# Reshaping a nanobody against an Oleidesulfovibrio glutaredoxin

The surface this nanobody covered, on a glutaredoxin from Oleidesulfovibrio, consisted of a lysine-rich helical stretch, the start of another helix and the loops beside them. CDR2 lay against the lysine-rich stretch, an acidic CDR3 reached its far end, and CDR1 and the framework met the neighboring patch.

Target sequence: MSLQTVAPGDLDARIEQTAQGIVLFHKELCPHCKNMEKVLAKFGAKNPDVELLAVDSEADPAVMEAYGVERVPSLVIVRGGRAVYTRTGLMNPKELTTLYHSV

Starting nanobody: QVQLQESGGGLEQPGGSLRLSCATSGVTYPPDWRGWYRQAPGKQRELVATFWSDGDTGYADFVEGRFTISRDNAKNTVYLQMNGLRPEDTAVYYCHAWEDDDDDDDDDEYWGQGTQVTVSS

Folding the sequences together gives this model.
């Protein structure tokens, strides 16, 4: 799956429609966020049934608070239409794969 | 038989500098990703810096501009220049490589044996 941008106001509804997914919280001018986009691209190539979403945290800062996200980049793991886990910071593709399957 | 060998660790004073090296041998083609991790006693291993095959880099927040990752393609070596060292940087530093294996499921990853960095208080 390729990373799909979601407007902050649509995130709740989009998550509810997602059986398996990852949401990247990011912002512009964020090299660490660019790194995580690459990690997600590698993950998505190997995991085509996992939906990959991105939300711009600066477009609506309240969305970060709603999901307990304090800094970007952060990943929120989605299962069965619900956010089930949050991880902040850089990780490599193997770490993401291990994290995703441990939740 | 991919092998990663770290060197350049040692004892330093606060504010000092060290340059870590990681030589890679046994690769069929370049790894997609290389990085430096560190692990202090009793703590989880944490990412310090990353270097993608396309030249992009990344750093953990705690680096705060003090460390720089770089590479020498002719030597198949990545470096971590560590400046402004602090006692909390004391850890074993590991070189890591990851490559996307088209063959199937799990990707190939490799770890060095580690090099100790100690910053005295």
């Amino acid at each position: 799956m390729s990373l799909q941008t979601v407007a902050p106001g649509d995130l709740d509804a989009r998550i509810e429609q997602t059986a398996q997914g990852i949401v990247l919280f990011h912002k512009e001018l964020c090299p660490h966020c660019k790194n995580m986009e690459k990690v997600l691209a590698k993950f998505g190539a190997k995991n085509p049934d996992v939906e990959l979403l991105a939300v711009d945290s600066e477009a609506d800062p309240a969305v970060m608070e709603a999901y307990g996200v304090e800094r970007v980049p952060s990943l929120v793991i989605v299962r069965g239409g619900r956010a089930v886990y949050t991880r902040t910071g850089l990780m490599n593709p193997k770490e993401l794969t291990t994290l995703y399957h441990s939740v | 038989q991919v092998q990663l060998q770290e060197s350049g660790g040692g004892l330093e004073q606060p504010g000092g500098s060290l340059r870590l090296s990681c030589a890679t041998s046994g690769v069929t083609y370049p790894p997609d990703w290389r990085g430096w991790y560190r692990q202090a006693p009793g703590k989880q291993r944490e990412l310090v810096a990353t270097f993608w095959s396309d030249g992009d880099t990344g750093y953990a927040d705690f680096v705060e501009g003090r460390f720089t990752i770089s590479r020498d393609n002719a030597k198949n070596t990545v470096y971590l220049q560590m400046n402004g060292l602090r006692p909390e940087d004391t850890a074993v530093y590991y070189c890591h490589a990851w490559e996307d294996d088209d063959d199937d499921d799990d990707d190939d990853e490799y770890w060095g044996q580690g090099t100790q960095v100690t910053v005295s208080s």

Residues are numbered sequentially along each chain, without an antibody numbering scheme. All structures and binding outcomes here were computed, and none was tested by experiment. Each design was built on the best design so far and compared with it.

## CDR2 and the lysine-rich helix

The first design made two changes to the nanobody, W33F and W52F. Trp33 in CDR1 had rested on the target's Asn92, while Trp52 in CDR2 had hydrogen-bonded to Asn35 and lain against Lys38, Val39, Lys42 and Pro93. The result was much less likely to bind, by the model, and had no reliable placement. Phenylalanine is smaller and lacks tryptophan's ring NH, so packing and hydrogen bonding may both have suffered.

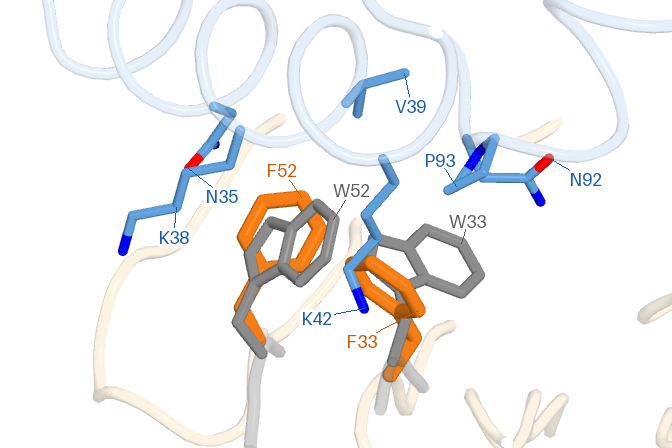
W52F and W33F near the target's Asn35, Lys38, Val39, Lys42, Asn92 and Pro93, with old side chains in gray, new ones in orange and target residues in blue. Each close-up shows one of several predicted models, with close polar atoms joined by dashes; the text goes by what most predictions agree on, which may be fewer bonds.

W52F was then paired with D100N, which neutralized a CDR3 aspartate that had formed a salt bridge with the target's Lys46. Predicted binding was again far weaker, and the model could not settle on a complex. The shared Trp52 change was a suspect, though the lost charge could also have mattered.

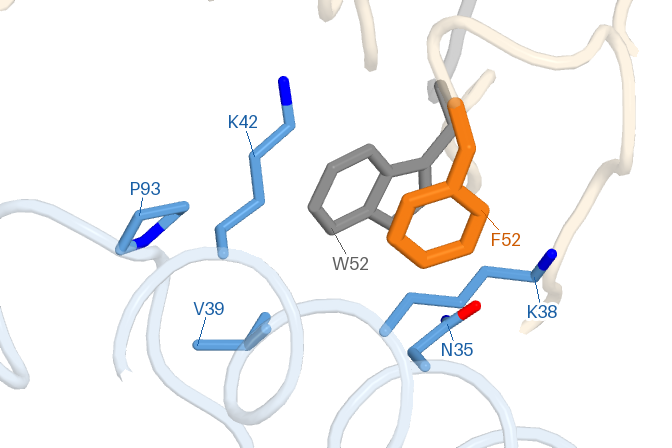
W52F beside the target's Asn35, Lys38, Val39, Lys42 and Pro93.

D54G and G58A both altered CDR2, where Asp54 had paired with the target's Lys38 and Gly58 had only grazed Asn35 and Leu90. The model judged binding far less likely and offered no trustworthy arrangement. Glycine cannot form a salt bridge, and alanine's methyl group may have been an additional burden.

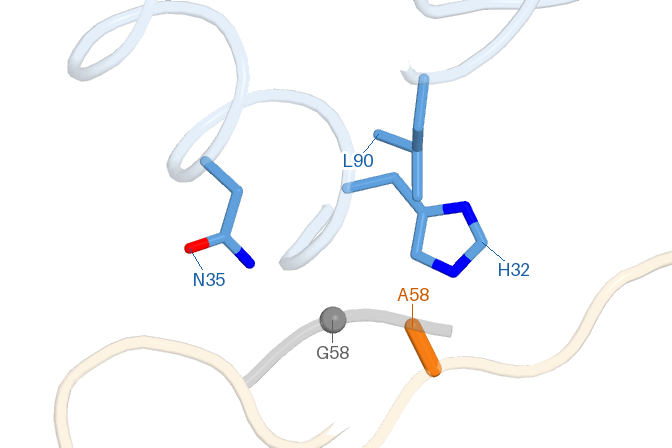
G58A near the target's His32, Asn35 and Leu90.

In CDR3, D100G and D107S replaced aspartates that had both formed salt bridges with the target's Lys46. This design was predicted to bind more weakly, and its position was uncertain. Removing negative charge opposite a lysine was a plausible cause.

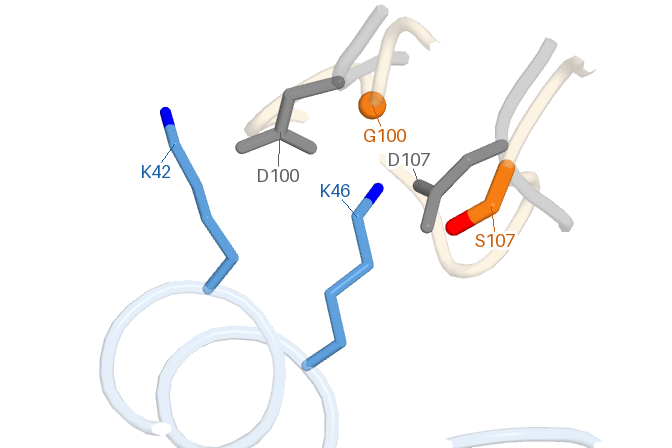
D100G and D107S with the target's Lys42 and Lys46.

Next came D56L and D106P. Asp56 in CDR2 had leaned on the target's Lys38 and formed a salt bridge with it, whereas Asp106 in CDR3 had no lasting contact. The pair was predicted to bind more tightly and became the best design so far. Leu56 nestled against Lys34, Asn35 and Lys38, and the nanobody's Asp100 gained packing on Lys42. Lysine's charge sits at the end of a hydrocarbon stalk, which probably offered leucine a good surface. Pro106 stayed off the target but might have helped by stiffening its loop.

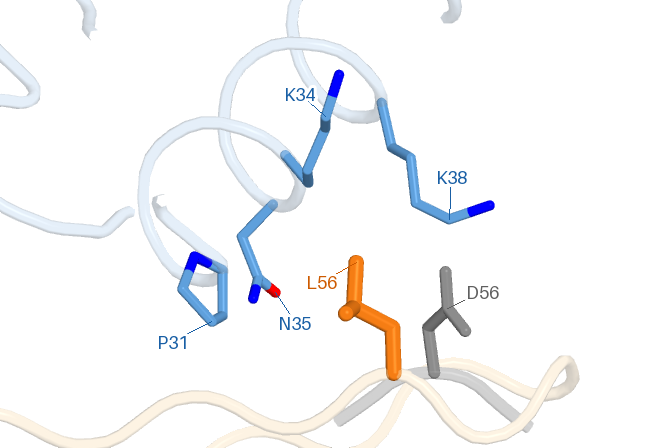
D56L among the target's Pro31, Lys34, Asn35 and Lys38.

On this new background, W52F and D54G together replaced the tryptophan spanning the target's helix and the aspartate paired with Lys38. Binding became much less likely, by the model, with no dependable pose. Leu56 and Pro106 evidently could not make up for the double change.

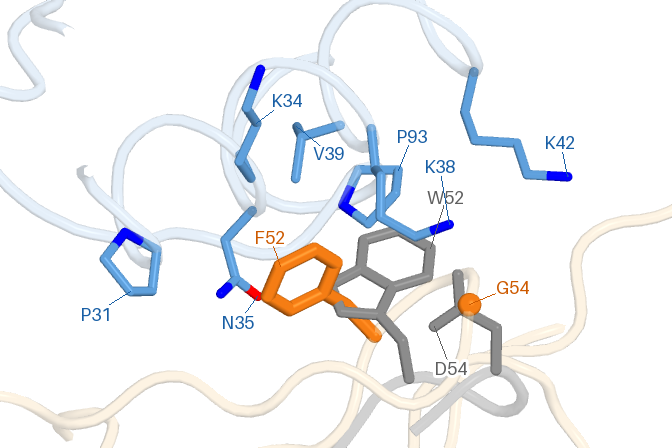
W52F and D54G, laid onto the earlier design's pose, near the target's Asn35, Lys38, Val39 and Lys42.

W52M and W98F replaced that same tryptophan and another in CDR3, which had lain on the target's Lys42 and Pro93. The prediction was for much weaker binding. Met52 touched only Asn35, without the hydrogen bond, and Phe98 kept only Pro93. The nanobody's Trp33 picked up Val39, but Leu56 lost Lys34 and Asp100 lost its bridge to Lys46. Like phenylalanine, methionine seemed unable to stand in for the broad, hydrogen-bonding ring at position 52.

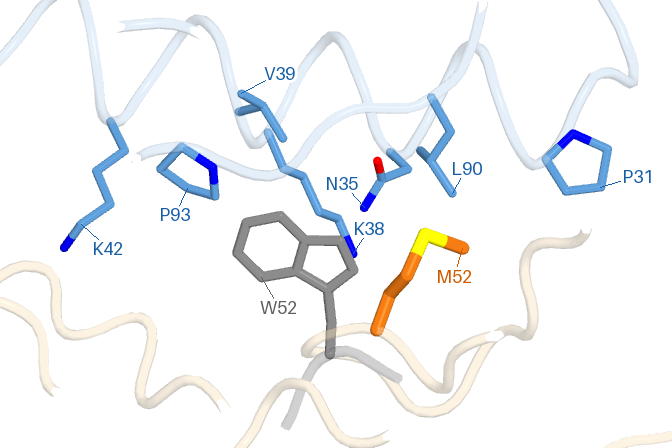
W52M with the target's Asn35, Lys38, Val39, Lys42 and Pro93.

## The acidic loop and the edges of the interface

D101W and D107V put hydrophobic residues into CDR3. Asp101 had made a backbone hydrogen bond with the target's Lys46, while Asp107 no longer had a steady partner. The design was less likely to bind, by the model. Neither new side chain held a contact, and the nanobody's Trp52 slipped off Pro93, although Glu109 gained a salt bridge with Lys94. The loop had probably traded useful charge for greasy groups with nowhere to bury themselves.

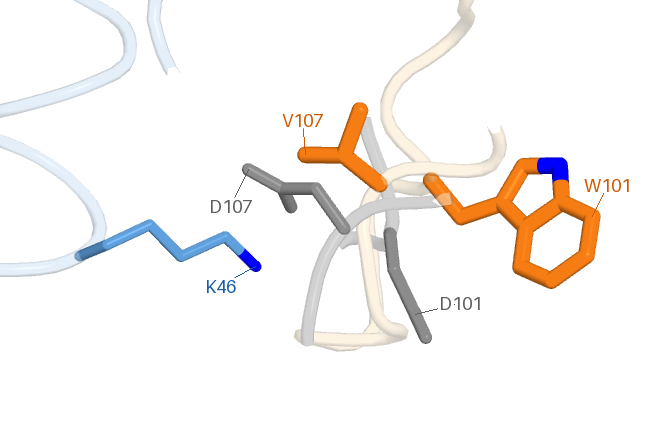
D101W and D107V near the target's Lys46.

D103A and D107S removed one aspartate that just brushed the target's Lys46 and another that made no regular contact. Predicted binding was essentially unchanged, so the changes were not kept. Neither replacement engaged the target, suggesting that these particular charges were dispensable in this background.

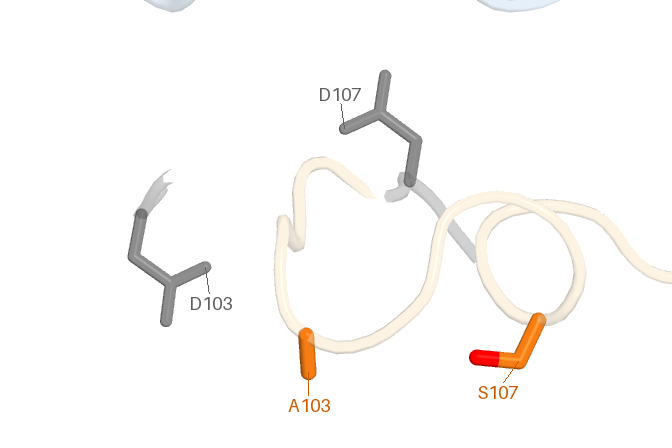
D107S and D103A, with the old binder laid onto the new pose and no target residue close enough to draw.

Y59P was combined with D103N. Tyr59 in CDR2 had formed a backbone hydrogen bond with the target's His32, and Asp103 had its faint contact with Lys46. The model predicted weaker binding. Pro59 preserved the hydrogen bond, Asn103 touched nothing consistently, and the nanobody's Asp100 stopped packing on Lys42. Since position 103 had tolerated alanine, proline's backbone constraint was the likelier cause, though the contacts did not establish this.

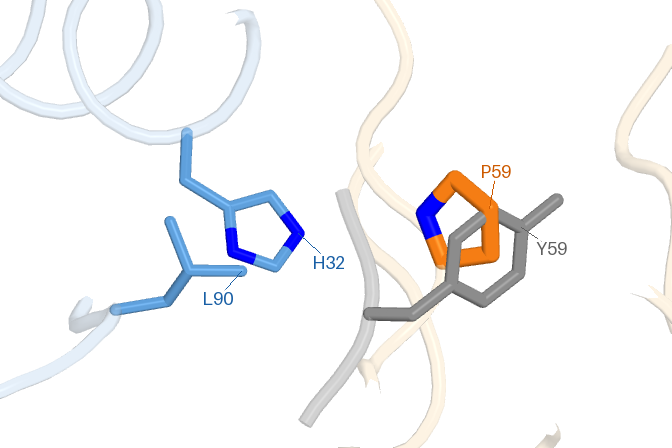
Y59P beside the target's His32 and Leu90.

G58T and W98E changed a glycine that skimmed the target's His32, Asn35 and Leu90, and the tryptophan resting on Lys42 and Pro93. The likelihood of binding stayed about level, by the model, and neither change was carried forward. Thr58 packed against Pro31 and Asn35. Glu98 lay along Asn92, Pro93 and Lys94, hydrogen-bonding to Asn92 and the Lys94 backbone, and the nanobody's Asp32 paired with Lys42. Meanwhile, framework Tyr37 let go of Glu95 and Leu56 lost Asn35, so gains and losses apparently canceled.

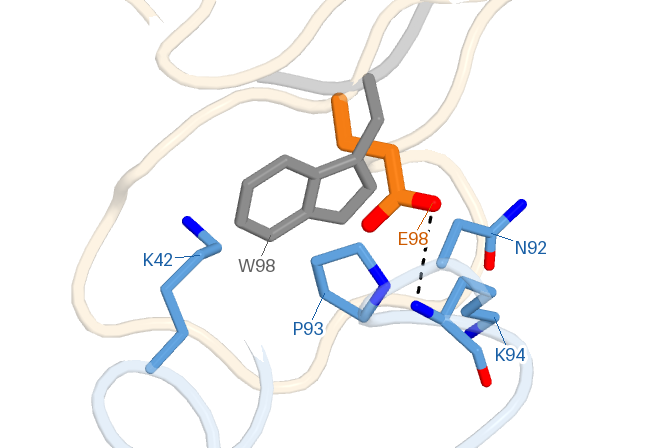
W98E with the target's Lys42, Asn92, Pro93 and Lys94.

W33N and D54E altered the nanobody's contact with Asn92 and its salt bridge with Lys38, respectively. This design was predicted to bind far more weakly and could not be placed with confidence. Glutamate kept the charge but added a carbon, so reach may matter at position 54. The small, polar Asn33 could equally have been responsible.

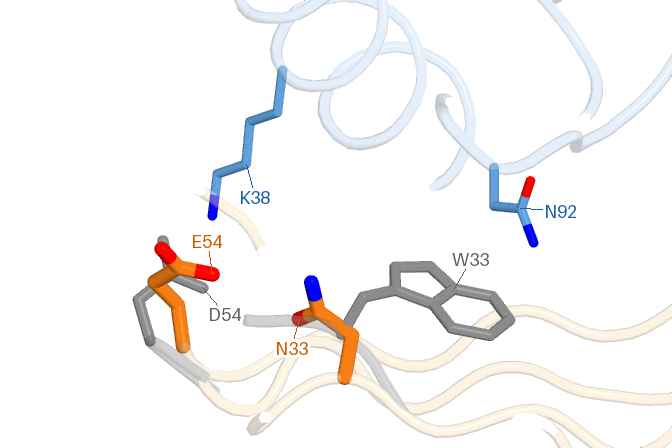
W33N and D54E near the target's Asn92 and Lys38.

E99D and D104H changed CDR3 residues that had no persistent contact with the target. The model rated the result more likely to bind, making it the best design so far. Both new residues also stayed clear of the target, while the nanobody's Asp32 gained a salt bridge with Lys42 and Trp52 lost Pro93. These contacts did not clearly explain the gain, which may have come from the loop's shape or charge.

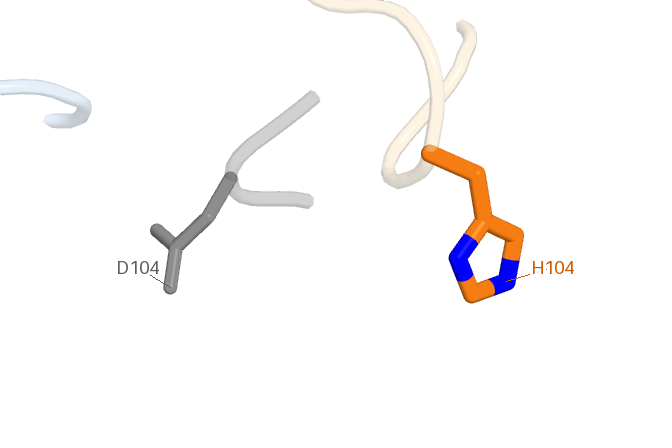
D104H, with the old binder laid onto the new pose and no target residue within drawing range.

## CDR1 and the patch around Asn92

The following design carried W33L and D101N. By then Trp33 lay across the target's Met91, Asn92 and Pro93, and Asp101 had no stable partner. Predicted binding tightened, and this became the best design so far. Leu33 touched only Asn92, and Asn101 remained free. Elsewhere in the nanobody, Trp52 regained Pro93, His96 formed a hydrogen bond with Asn92, and Asp32 lost its bridge to Lys42.

A compact hydrophobic residue at position 33 may have let its neighbors settle, although Asn101 could share the credit. The earlier phenylalanine and asparagine at 33 had each come with a change at 52 or 54, so they offered no clean comparison.

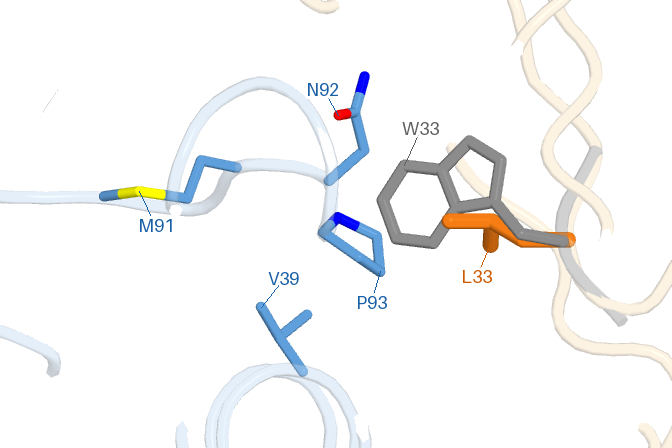
W33L near the target's Val39, Met91, Asn92 and Pro93.

## Polar contacts along the helix

T57D and D108E replaced a CDR2 threonine that had a backbone hydrogen bond with the target's Asn35 and a CDR3 aspartate now paired with Lys46. The model saw little difference in the likelihood of binding, and the changes were set aside. Asp57 kept the hydrogen bond, as expected for a contact through the main chain. Glu108 lost the salt bridge and the nanobody's Trp52 lost Pro93, so neither contact appeared essential.

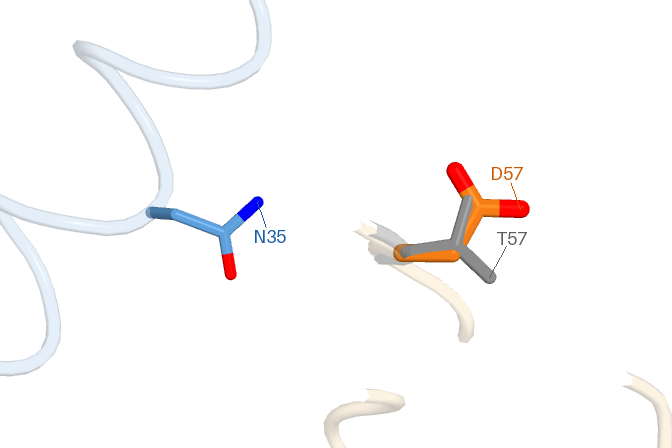
T57D next to the target's Asn35.

D54Q and T57S changed the nanobody's salt-bridge partner for Lys38 and the same threonine beside Asn35. Predicted binding fell sharply. Ser57 retained the backbone hydrogen bond, but Gln54 made no steady contact. With position 57 having already accepted aspartate, the missing salt bridge was the more probable explanation.

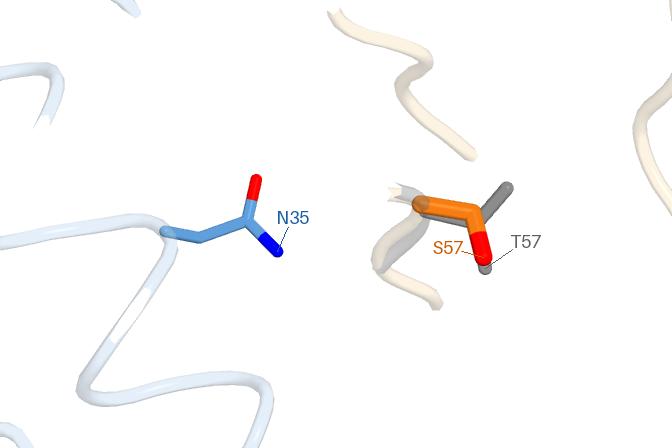
T57S next to the target's Asn35.

W52F returned alongside D102V. Trp52 still bonded to the target's Asn35 and covered Lys38, Val39, Lys42 and Pro93, whereas Asp102 only flickered against Lys46. The design was far less likely to bind, by the model, and yielded no convincing complex. Given how little Asp102 touched, the smaller ring at 52 was again the main suspect.

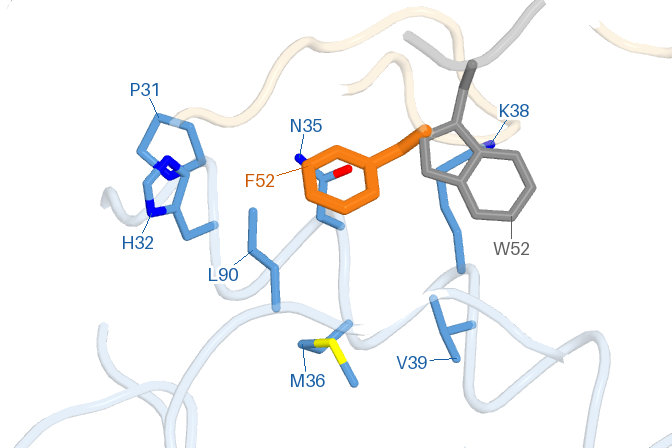
W52F, laid onto the earlier design's pose, near the target's Asn35, Met36, Lys38 and Val39.

T50N and D54F both fell in CDR2, where Thr50 now made only glancing contact with the target's Asn35 and Leu90, and Asp54 held Lys38. The model expected much weaker binding and left the docking unresolved. Phenylalanine cannot pair with lysine's charge as a carboxylate does, which fit the other results at 54, though Asn50 may have contributed.

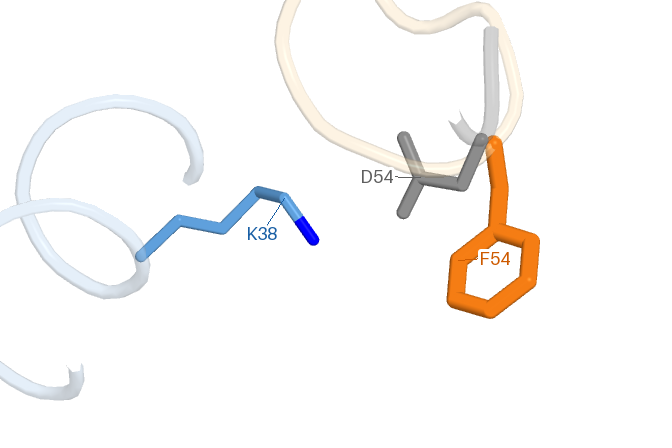
D54F, laid onto the earlier design's pose, beside the target's Lys38.

D100Y and E109Y put tyrosines into CDR3. Asp100 had packed against the target's Lys42 and formed salt bridges with both Lys42 and Lys46, and Glu109 had rested on Lys94. Binding was predicted to be far weaker, with no well-defined pose. Bulky neutral rings probably made poor substitutes for acids facing lysines.

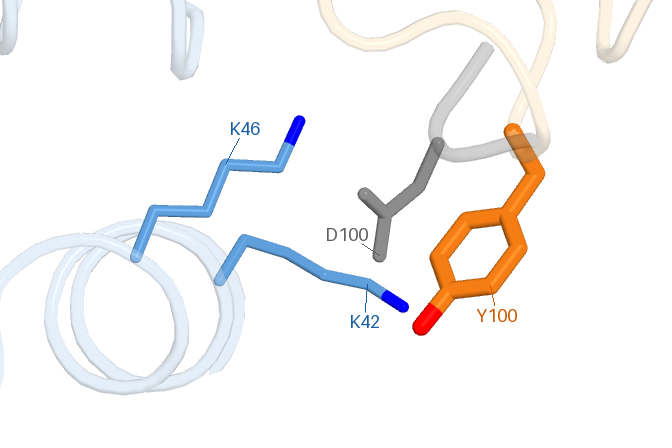
D100Y, laid onto the earlier design's pose, near the target's Lys42 and Lys46.

## The whole interface

The best design overall carried W33L, D56L, E99D, D101N, D104H and D106P. It was much more likely to bind than the starting nanobody, by the model, and its interface was predicted with confidence.

Final nanobody: QVQLQESGGGLEQPGGSLRLSCATSGVTYPPDLRGWYRQAPGKQRELVATFWSDGLTGYADFVEGRFTISRDNAKNTVYLQMNGLRPEDTAVYYCHAWDDNDDHDPDDEYWGQGTQVTVSS

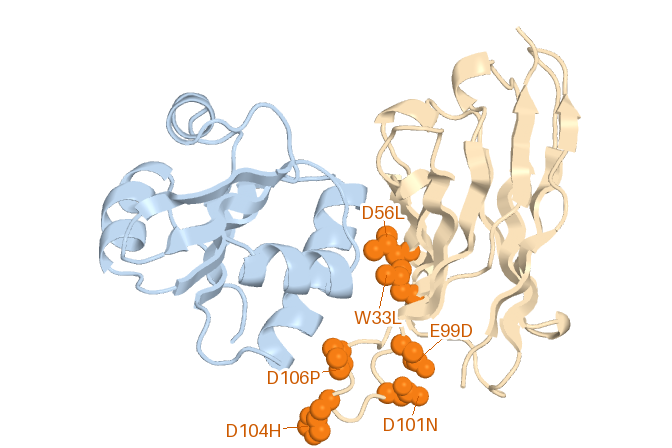
The whole final complex, with the target in pale blue, the binder in pale orange and side chains that differ from the start as orange spheres.

The predictions favored a binder anchored on the lysine-rich helix. That meant tryptophan at 52 to bond with the target's Asn35 and cover Lys38 through Pro93, aspartate at 54 for Lys38, and aspartate at 100 for Lys42 and Lys46. Every design that replaced one of these was predicted to bind more weakly, although each also carried a second change.

Around that core, the favored designs had leucine at 56 against the lysine stalks and leucine at 33 beside Asn92. The nanobody's Tyr37 and His96 supplied hydrogen bonds to Asn92, its Leu47 covered Leu90, and its Asp61 paired with Arg71. Positions 57 and 59 bonded to the helix through backbone contacts, while 57, 58, 98 and the outer part of CDR3 showed room for variation.

The predictions argued against shrinking Trp52, lengthening or neutralizing Asp54, removing the charge at 100, placing proline at 59, or adding bulky hydrophobic groups to the acidic loop. For this target, they favored short acids aimed at the lysine tips, with hydrophobic side chains where there was a surface to lie on.